The starting design is an 88-residue helical minibinder that lays its fourth and fifth helices against the target, the MATH domain and coiled-coil domain-containing protein At2g42465-like from Camelina sativa. All structures and outcomes here are computed, and none comes from an assay.

Target sequence: MFEIEGFEFLSTQAFPVSRLFMKHPDIAIDFKLNCKGLKTAYMNTIISLIKTLCRPPKSFSETELSSIDSDLRELTEACFKLDWLKTKLEEVSLLRKKEIADDLRVQKLEERVKSAQLTLSDIIVELETEKAKSAAAASKLLSFFRHYLMPKSSGV

Starting design: MKKPTKKDKKILKEVLKGEKGIIKAFVFILKDNGLDDLAKEYENIKTFSEMFEAYKKTENKEDKEKIQELWLKLMDKMDELYEELLKQ

Predicted complex (target, then binder):
């Protein structure tokens, strides 16, 4: 059991809590509640939100982002100084939207490539068909020439 | 994968002794970075509460930034070492 600034926490939380208070020493300066269980619950929620916001932006649903926003509002109403975490949420939300839009643009380009490939395949078949017709016509003329106009020469 | 150095293994051994050991590892890191005068402020500290109080009392901005930087590096290093330890 470790303690910082009147908050008690488990040994498994020692690193994230010490990191949090070192980076944000004023985080709980206006927090006035003395209920041990409530203090622990608030700290656990803050630690959980920090971990959650480290996930890749596209891994979030709109519902998850709305829930995180609601939790941050509640913690701010409890007088924690969390503007830096709200900024992080905004950053993640914007990056998620950008990544989704980028994926849609890539998907649309991939569909255009696939469509162009099918069109190209159709044109290639048409070209090969016309080549075969041309070769058959040439072969008929050569066969006529060999049959009627060319004397038989010794072969091999 | 990153391989623990001799210093990393020494730090890990101290950290496994709990809160007091983590503070001793921090004092070692301060001295290793040429910050012996600052390290004196932490040599007799045994708890995170005391460590944080000493940090808050530091008024020199440059010293405060060095303490913060090295503590956060220690925490990052501990996360790396614990993850490597759990893989074995």
């Amino acid at each position: 059991m470790f303690e910082i600034e009147g908050f008690e926490f488990l040994s498994t939380q020692a690193f994230p809590v010490s990191r949090l208070f070192m980076k944000h020493p004023d985080i709980a300066i206006d927090f006035k509640l003395n209920c041990k269980g409530l203090k622990t619950a608030y700290m656990n929620t803050i630690i959980s939100l920090i971990k959650t916001l480290c996930r890749p932006p596209k891994s979030f649903s709109e519902t998850e982002l709305s829930s995180i926003d609601s939790d941050l509002r509640e913690l701010t109403e409890a007088c924690f100084k969390l503007d830096w975490l709200k900024t992080k949420l905004e950053e993640v939300s914007l990056l998620r939207k950008k990544e989704i839009a980028d994926d849609l643009r890539v998907q649309k380009l991939e569909e255009r490539v696939k469509s162009a490939q099918l069109t190209l395949s159709d044109i290639i078949v048409e070209l090969e068909t016309e080549k075969a017709k041309s070769a058959a016509a040439a072969s008929k003329l050569l066969s006529f020439f060999r049959h009627y106009l060319m004397p038989k020469s010794s072969g091999v | 994968m990153k391989k623990p150095t001799k210093k990393d293994k020494k730090i890990l051994k101290e950290v496994l002794k709990g809160e007091k050991g983590i503070i001793k590892a921090f004092v070692f890191i301060l001295k290793d970075n040429g910050l012996d005068d600052l390290a004196k402020e932490y040599e007799n500290i045994k708890t995170f509460s005391e460590m944080f109080e000493a940090y808050k009392k530091t008024e020199n901005k440059e010293d405060k930034e060095k303490i913060q930087e090295l503590w956060l590096k220690l925490m990052d290093k501990m996360d790396e070492l614990y993850e490597e330890l759990l893989k074995q």

The target offers a short strand (F2 to I4), a helix (A14 to K23) and the loop residues E5 and P25. Binder F48 and F52 cover the surface between strand and helix, while binder W71, L72 and M75 lie along the helix. Binder K56 forms a salt bridge with target E5, and binder D76 and D79 pair with target R19. This design is the first reference, and any variant that scores above the reference replaces it.

With E41K, predicted affinity increases. Position 41, on the binder's third helix, has no lasting contact with the target as either glutamate or lysine, and elsewhere binder F48 loses touch with target S18. The contacts do not explain the gain, though the charge reversal could act within the binder. K41 is carried forward.

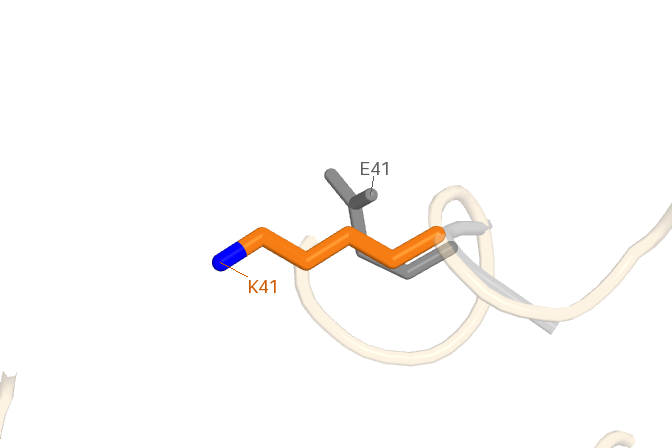
E41K, with the old side chain in gray and the new in orange; target residues, blue in these close-ups, are too distant to be drawn. Dashes in these pictures mark polar contacts in a single prediction; the description keeps to bonds found in a majority of the models.

M75E scores far below the reference. The methionine, on the fifth helix, rests against target F15 and R19, and its backbone hydrogen-bonds to R19. With glutamate, the binder can no longer be placed reliably. A carboxylate might look like a partner for the arginine, but it probably cannot replace a flexible, nonpolar chain beside the phenyl ring.

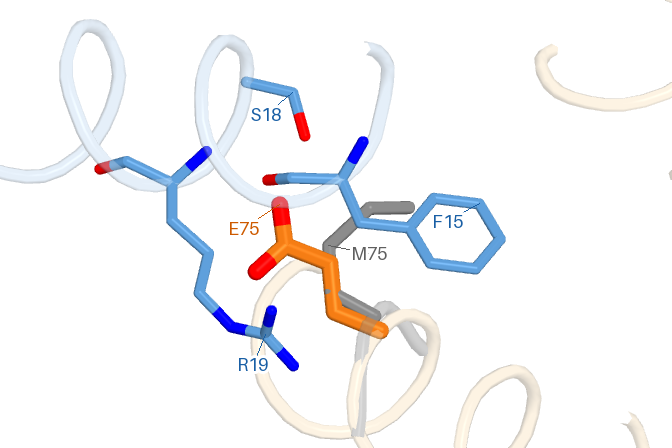
M75E laid onto the reference pose, with target F15, S18 and R19.

F52L is predicted to be strongly deleterious. The phenylalanine reaches from the fourth helix to target I4 and F21, linking strand and helix, whereas the leucine variant has no dependable binding mode. Being hydrophobic is evidently not enough here, and the ring's size and flat shape probably matter.

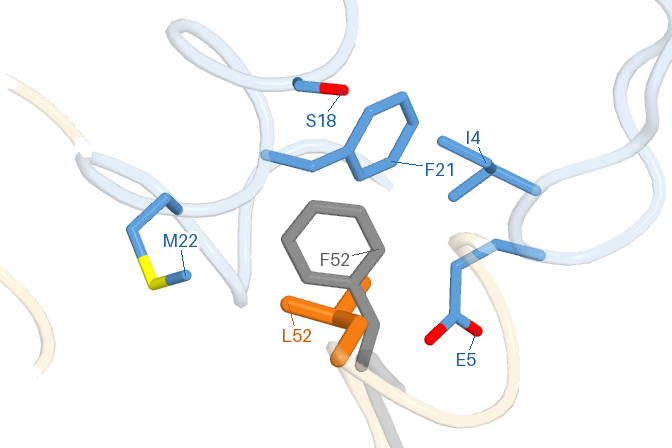
F52L, with target I4, E5, S18, F21 and M22.

W71Y and Y82E, both on the fifth helix, make the modelled interaction stronger. Like the tryptophan, Y71 hydrogen-bonds to target S18 and lies against S18 and M22. Binder Y82, which touched target F15 at the start, has no persistent contact in the reference, nor does E82. Binder V15 now meets target F15 and binder F48 regains S18, while binder M51 leaves M22. The credit cannot be divided, and both changes enter the reference.

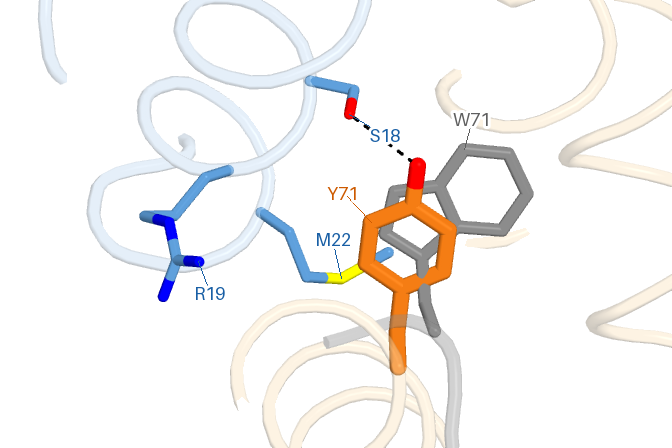
W71Y, with target S18, R19 and M22.

F48L is predicted to be neutral. On the fourth helix, leucine keeps the phenylalanine's contacts with target F2, A14 and S18 but misses I4. Binder M51 picks up target M22 as binder Q68 stops leaning on it, and binder D79 reaches F15. This site seems to tolerate a smaller hydrophobic side chain, but F48 stays.

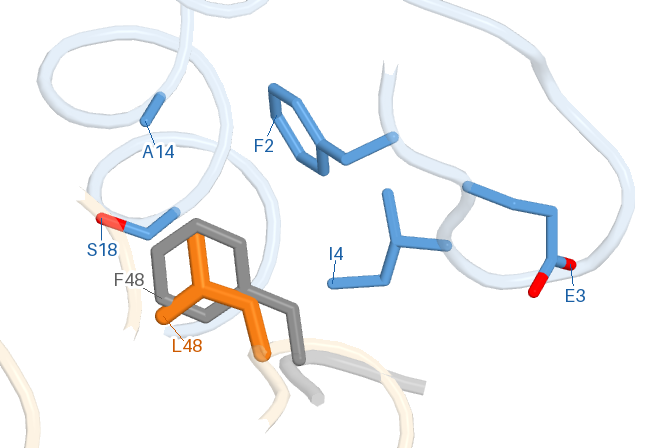
F48L, with target F2, E3, I4, A14 and S18.

Predicted affinity decreases sharply when I22L is combined with F52R. On the second helix, binder I22 only grazes target A14 and F15, and leucine settles against F15, which binder M78 loses. R52 keeps target F21, reaches P25, forms a salt bridge with E5 and hydrogen-bonds to the backbone of F21 and P25, but gives up the ring's contacts with I4, S18 and M22. Given F52L, I suspect the polar bonds cannot repay the lost ring, although I22L may contribute.

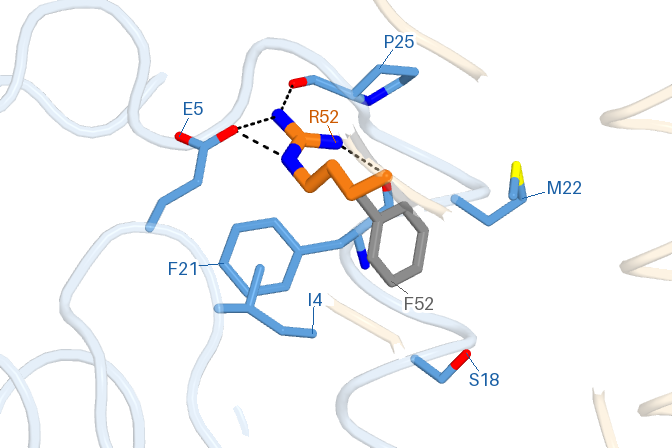
F52R, with target I4, E5, S18, F21, M22 and P25.

M51L scores level with the reference. The methionine, on the fourth helix, just brushes target M22, and leucine makes firmer contact. Meanwhile, binder F48 loses target I4, Q68 loses its side-on contact with M22, and M75 loses its backbone hydrogen bond to R19. Gains and losses may cancel, and M51 is retained.

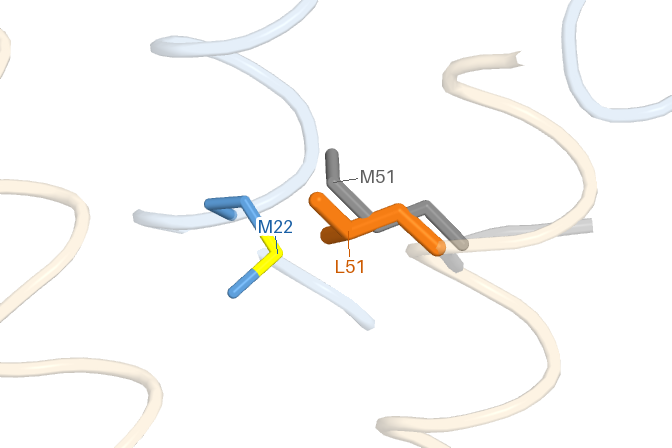
M51L, with target M22.

F52G makes the modelled interaction much weaker. The ring spanned target I4, S18, F21 and M22, whereas glycine hardly reaches P25, and the binder adopts a different pose. Glycine can also destabilize a helix, but the missing aromatic ring is what every change tried at this position has in common.

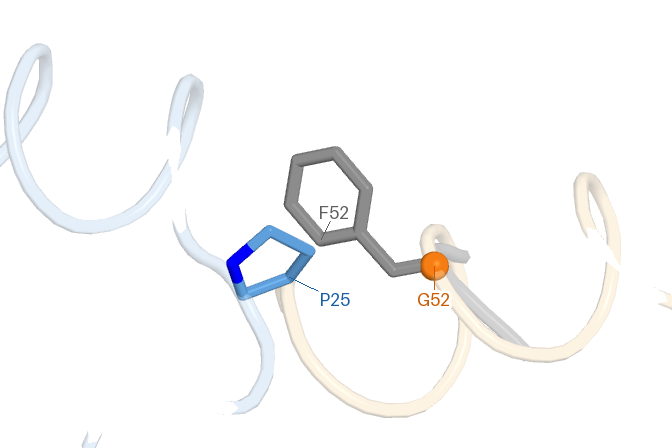
F52G, with the old binder laid onto the new pose and target P25 drawn.

E19H together with K56R is expected to hurt considerably. On the second helix, binder E19 sits against target F2, while histidine only skims F2 and A14. On the fourth, R56 preserves the lysine's salt bridge with target E5. Binder S49 gains a hydrogen bond to the backbone of target E3 and binder D79 touches F15, while binder Q68 no longer leans on M22. These modest shifts do not account for so large a drop, and neither change can be singled out.

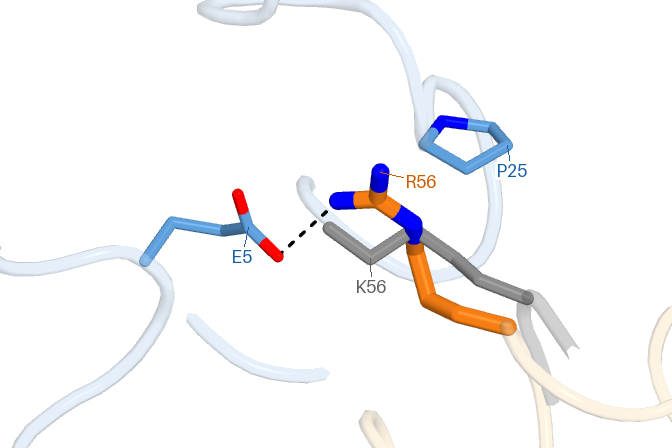
K56R, with target E5 and P25.

The pair K56N and Y71N scores well below the reference, by a large margin, and no credible complex emerges. Asparagine at 56 lacks the charge that paired with target E5. At 71 it can still donate a hydrogen bond, but has no ring to cover target S18 and M22. Either loss could be responsible.

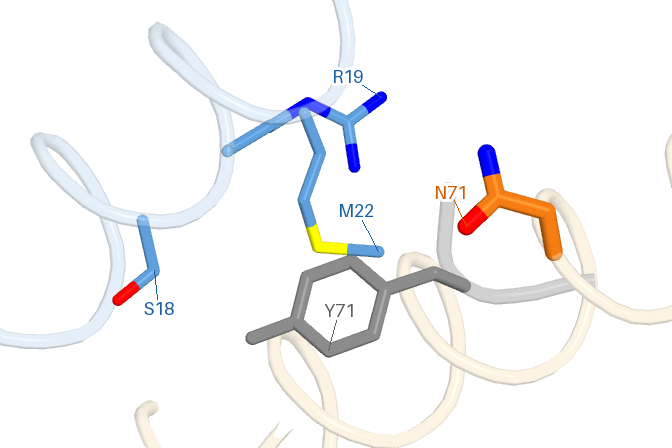
Y71N, with target S18, R19 and M22.

With Y71M alone, predicted affinity decreases steeply, and the binder's placement becomes uncertain. Methionine is hydrophobic, but offers neither the tyrosine's flat face against target S18 and M22 nor its hydroxyl for bonding to S18. Since tryptophan and tyrosine both make these contacts, the site appears to want an aromatic ring carrying a polar group.

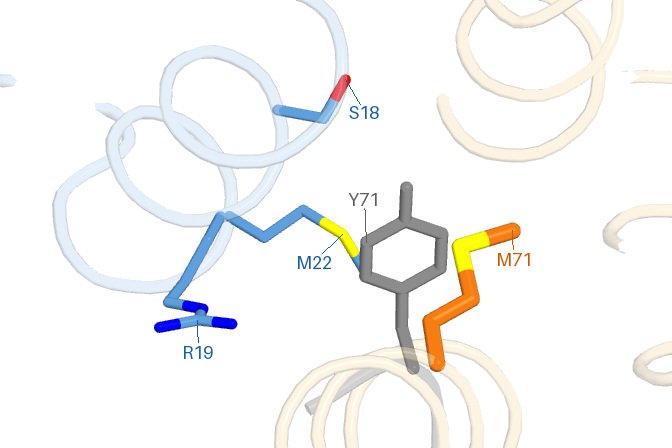
Y71M, with target S18, R19 and M22.

I11L is predicted to be beneficial. Neither side chain at this first-helix position stays in contact with the target, yet binder I22 now rests on target A14 and binder D79 on F15. The effect is presumably indirect: leucine suits a helix better than the beta-branched isoleucine and may adjust how the binder's helices fit together. L11 joins the reference.

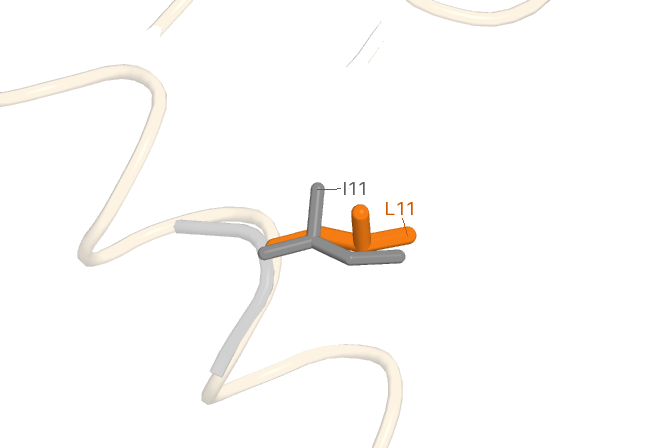
I11L, with no target residue near enough to be drawn.

Combining V15M with Y71I makes the modelled interaction far weaker and leaves no convincing pose. Binder V15, on the first helix, touched target F15, and methionine asks for more room there. Isoleucine lacks the ring and hydroxyl that Y71 presented to target S18 and M22. After Y71M, that loss could well suffice, so little can be concluded about V15M.

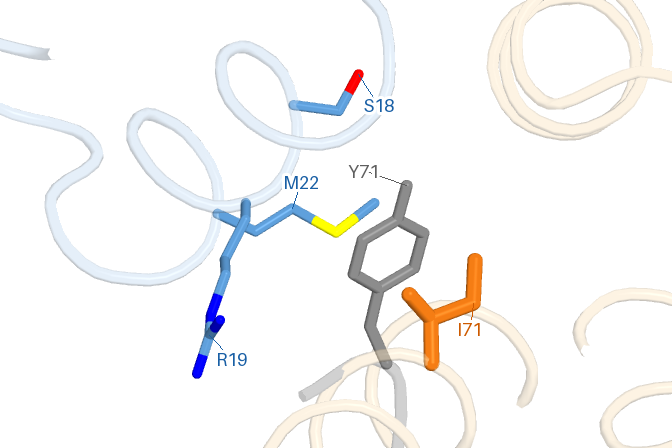
Y71I, with target S18, R19 and M22.

Q68M with L72D, both on the fifth helix, is expected to hurt badly. M68 lies against target M22 and K23 but cannot make the glutamine's hydrogen bond to the M22 backbone. D72 trades the leucine's nonpolar contact with M22 and K23 for salt bridges to R19 and K23. Binder M51 gains target M22, but binder I22 loses A14, Y55 loses P25 and M75 loses its backbone bond to R19. Exposed salt bridges may be poor compensation, though the two changes cannot be separated.

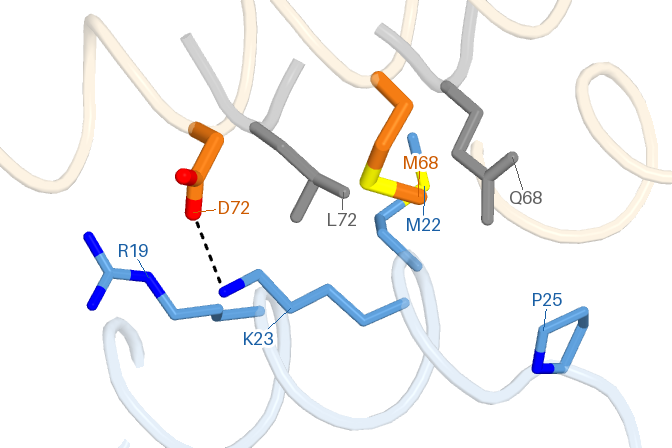
L72D and Q68M, with target R19, M22, K23 and P25.

S49W plus M75I scores far below the reference. The serine, on the fourth helix, scarcely meets target E3, whereas tryptophan contacts P25, D26 and I29 in a shifted pose. I75 touches target R19, M22 and K23, without the methionine's F15 contact or backbone bond to R19. Binder F48 leaves target F2 and A14, binder F52 exchanges I4 for P25, and binder E19 approaches I4 and the like-charged E5. Either change could be driving this apparently costly displacement.

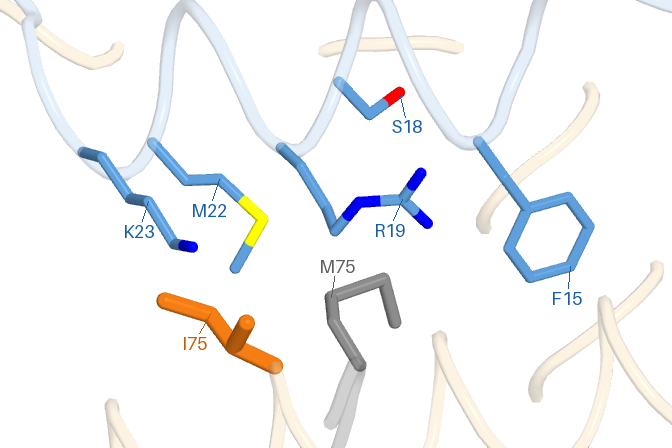
M75I, with target F15, S18, R19, M22 and K23.

The best design overall is the I11L variant, which also carries E41K, W71Y and Y82E. It scores far above the starting design, and its interface is predicted with confidence.

Final design: MKKPTKKDKKLLKEVLKGEKGIIKAFVFILKDNGLDDLAKKYENIKTFSEMFEAYKKTENKEDKEKIQELYLKLMDKMDELEEELLKQ

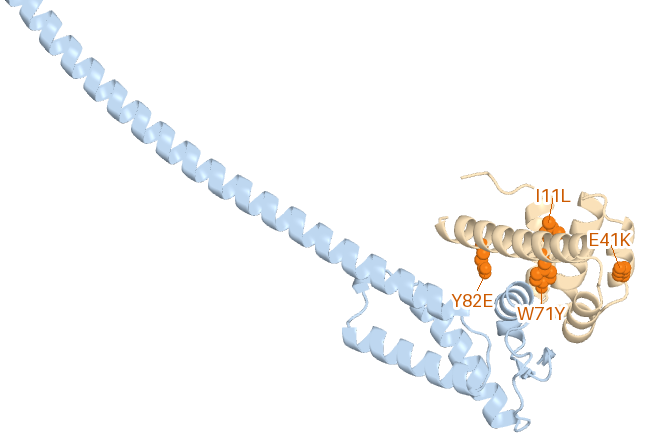
The final complex, with the target in pale blue, the binder in pale orange and the changed side chains as orange spheres.

For this target, the predictions favor two aromatic anchors on the binder: phenylalanine at 52, over target I4, S18, F21 and M22, and tyrosine at 71, covering M22 and hydrogen-bonding to S18. They also favor methionine at 75, against target F15 and R19. Binder position 48 accepts phenylalanine or leucine, and 51 methionine or leucine. Less directly tested, but present in the best design, are binder Q68 bonded to the target's M22 backbone, L72 against M22 and K23, K56 opposite E5, and D76 and D79 opposite R19.

The predictions argue against removing either anchoring ring and against placing charges at the nonpolar positions 52, 72 and 75, even where salt bridges form. Bulk at 49 is suspect, though untested alone. With the central contacts preserved, they favor tuning the binder away from the interface, as with L11 and K41.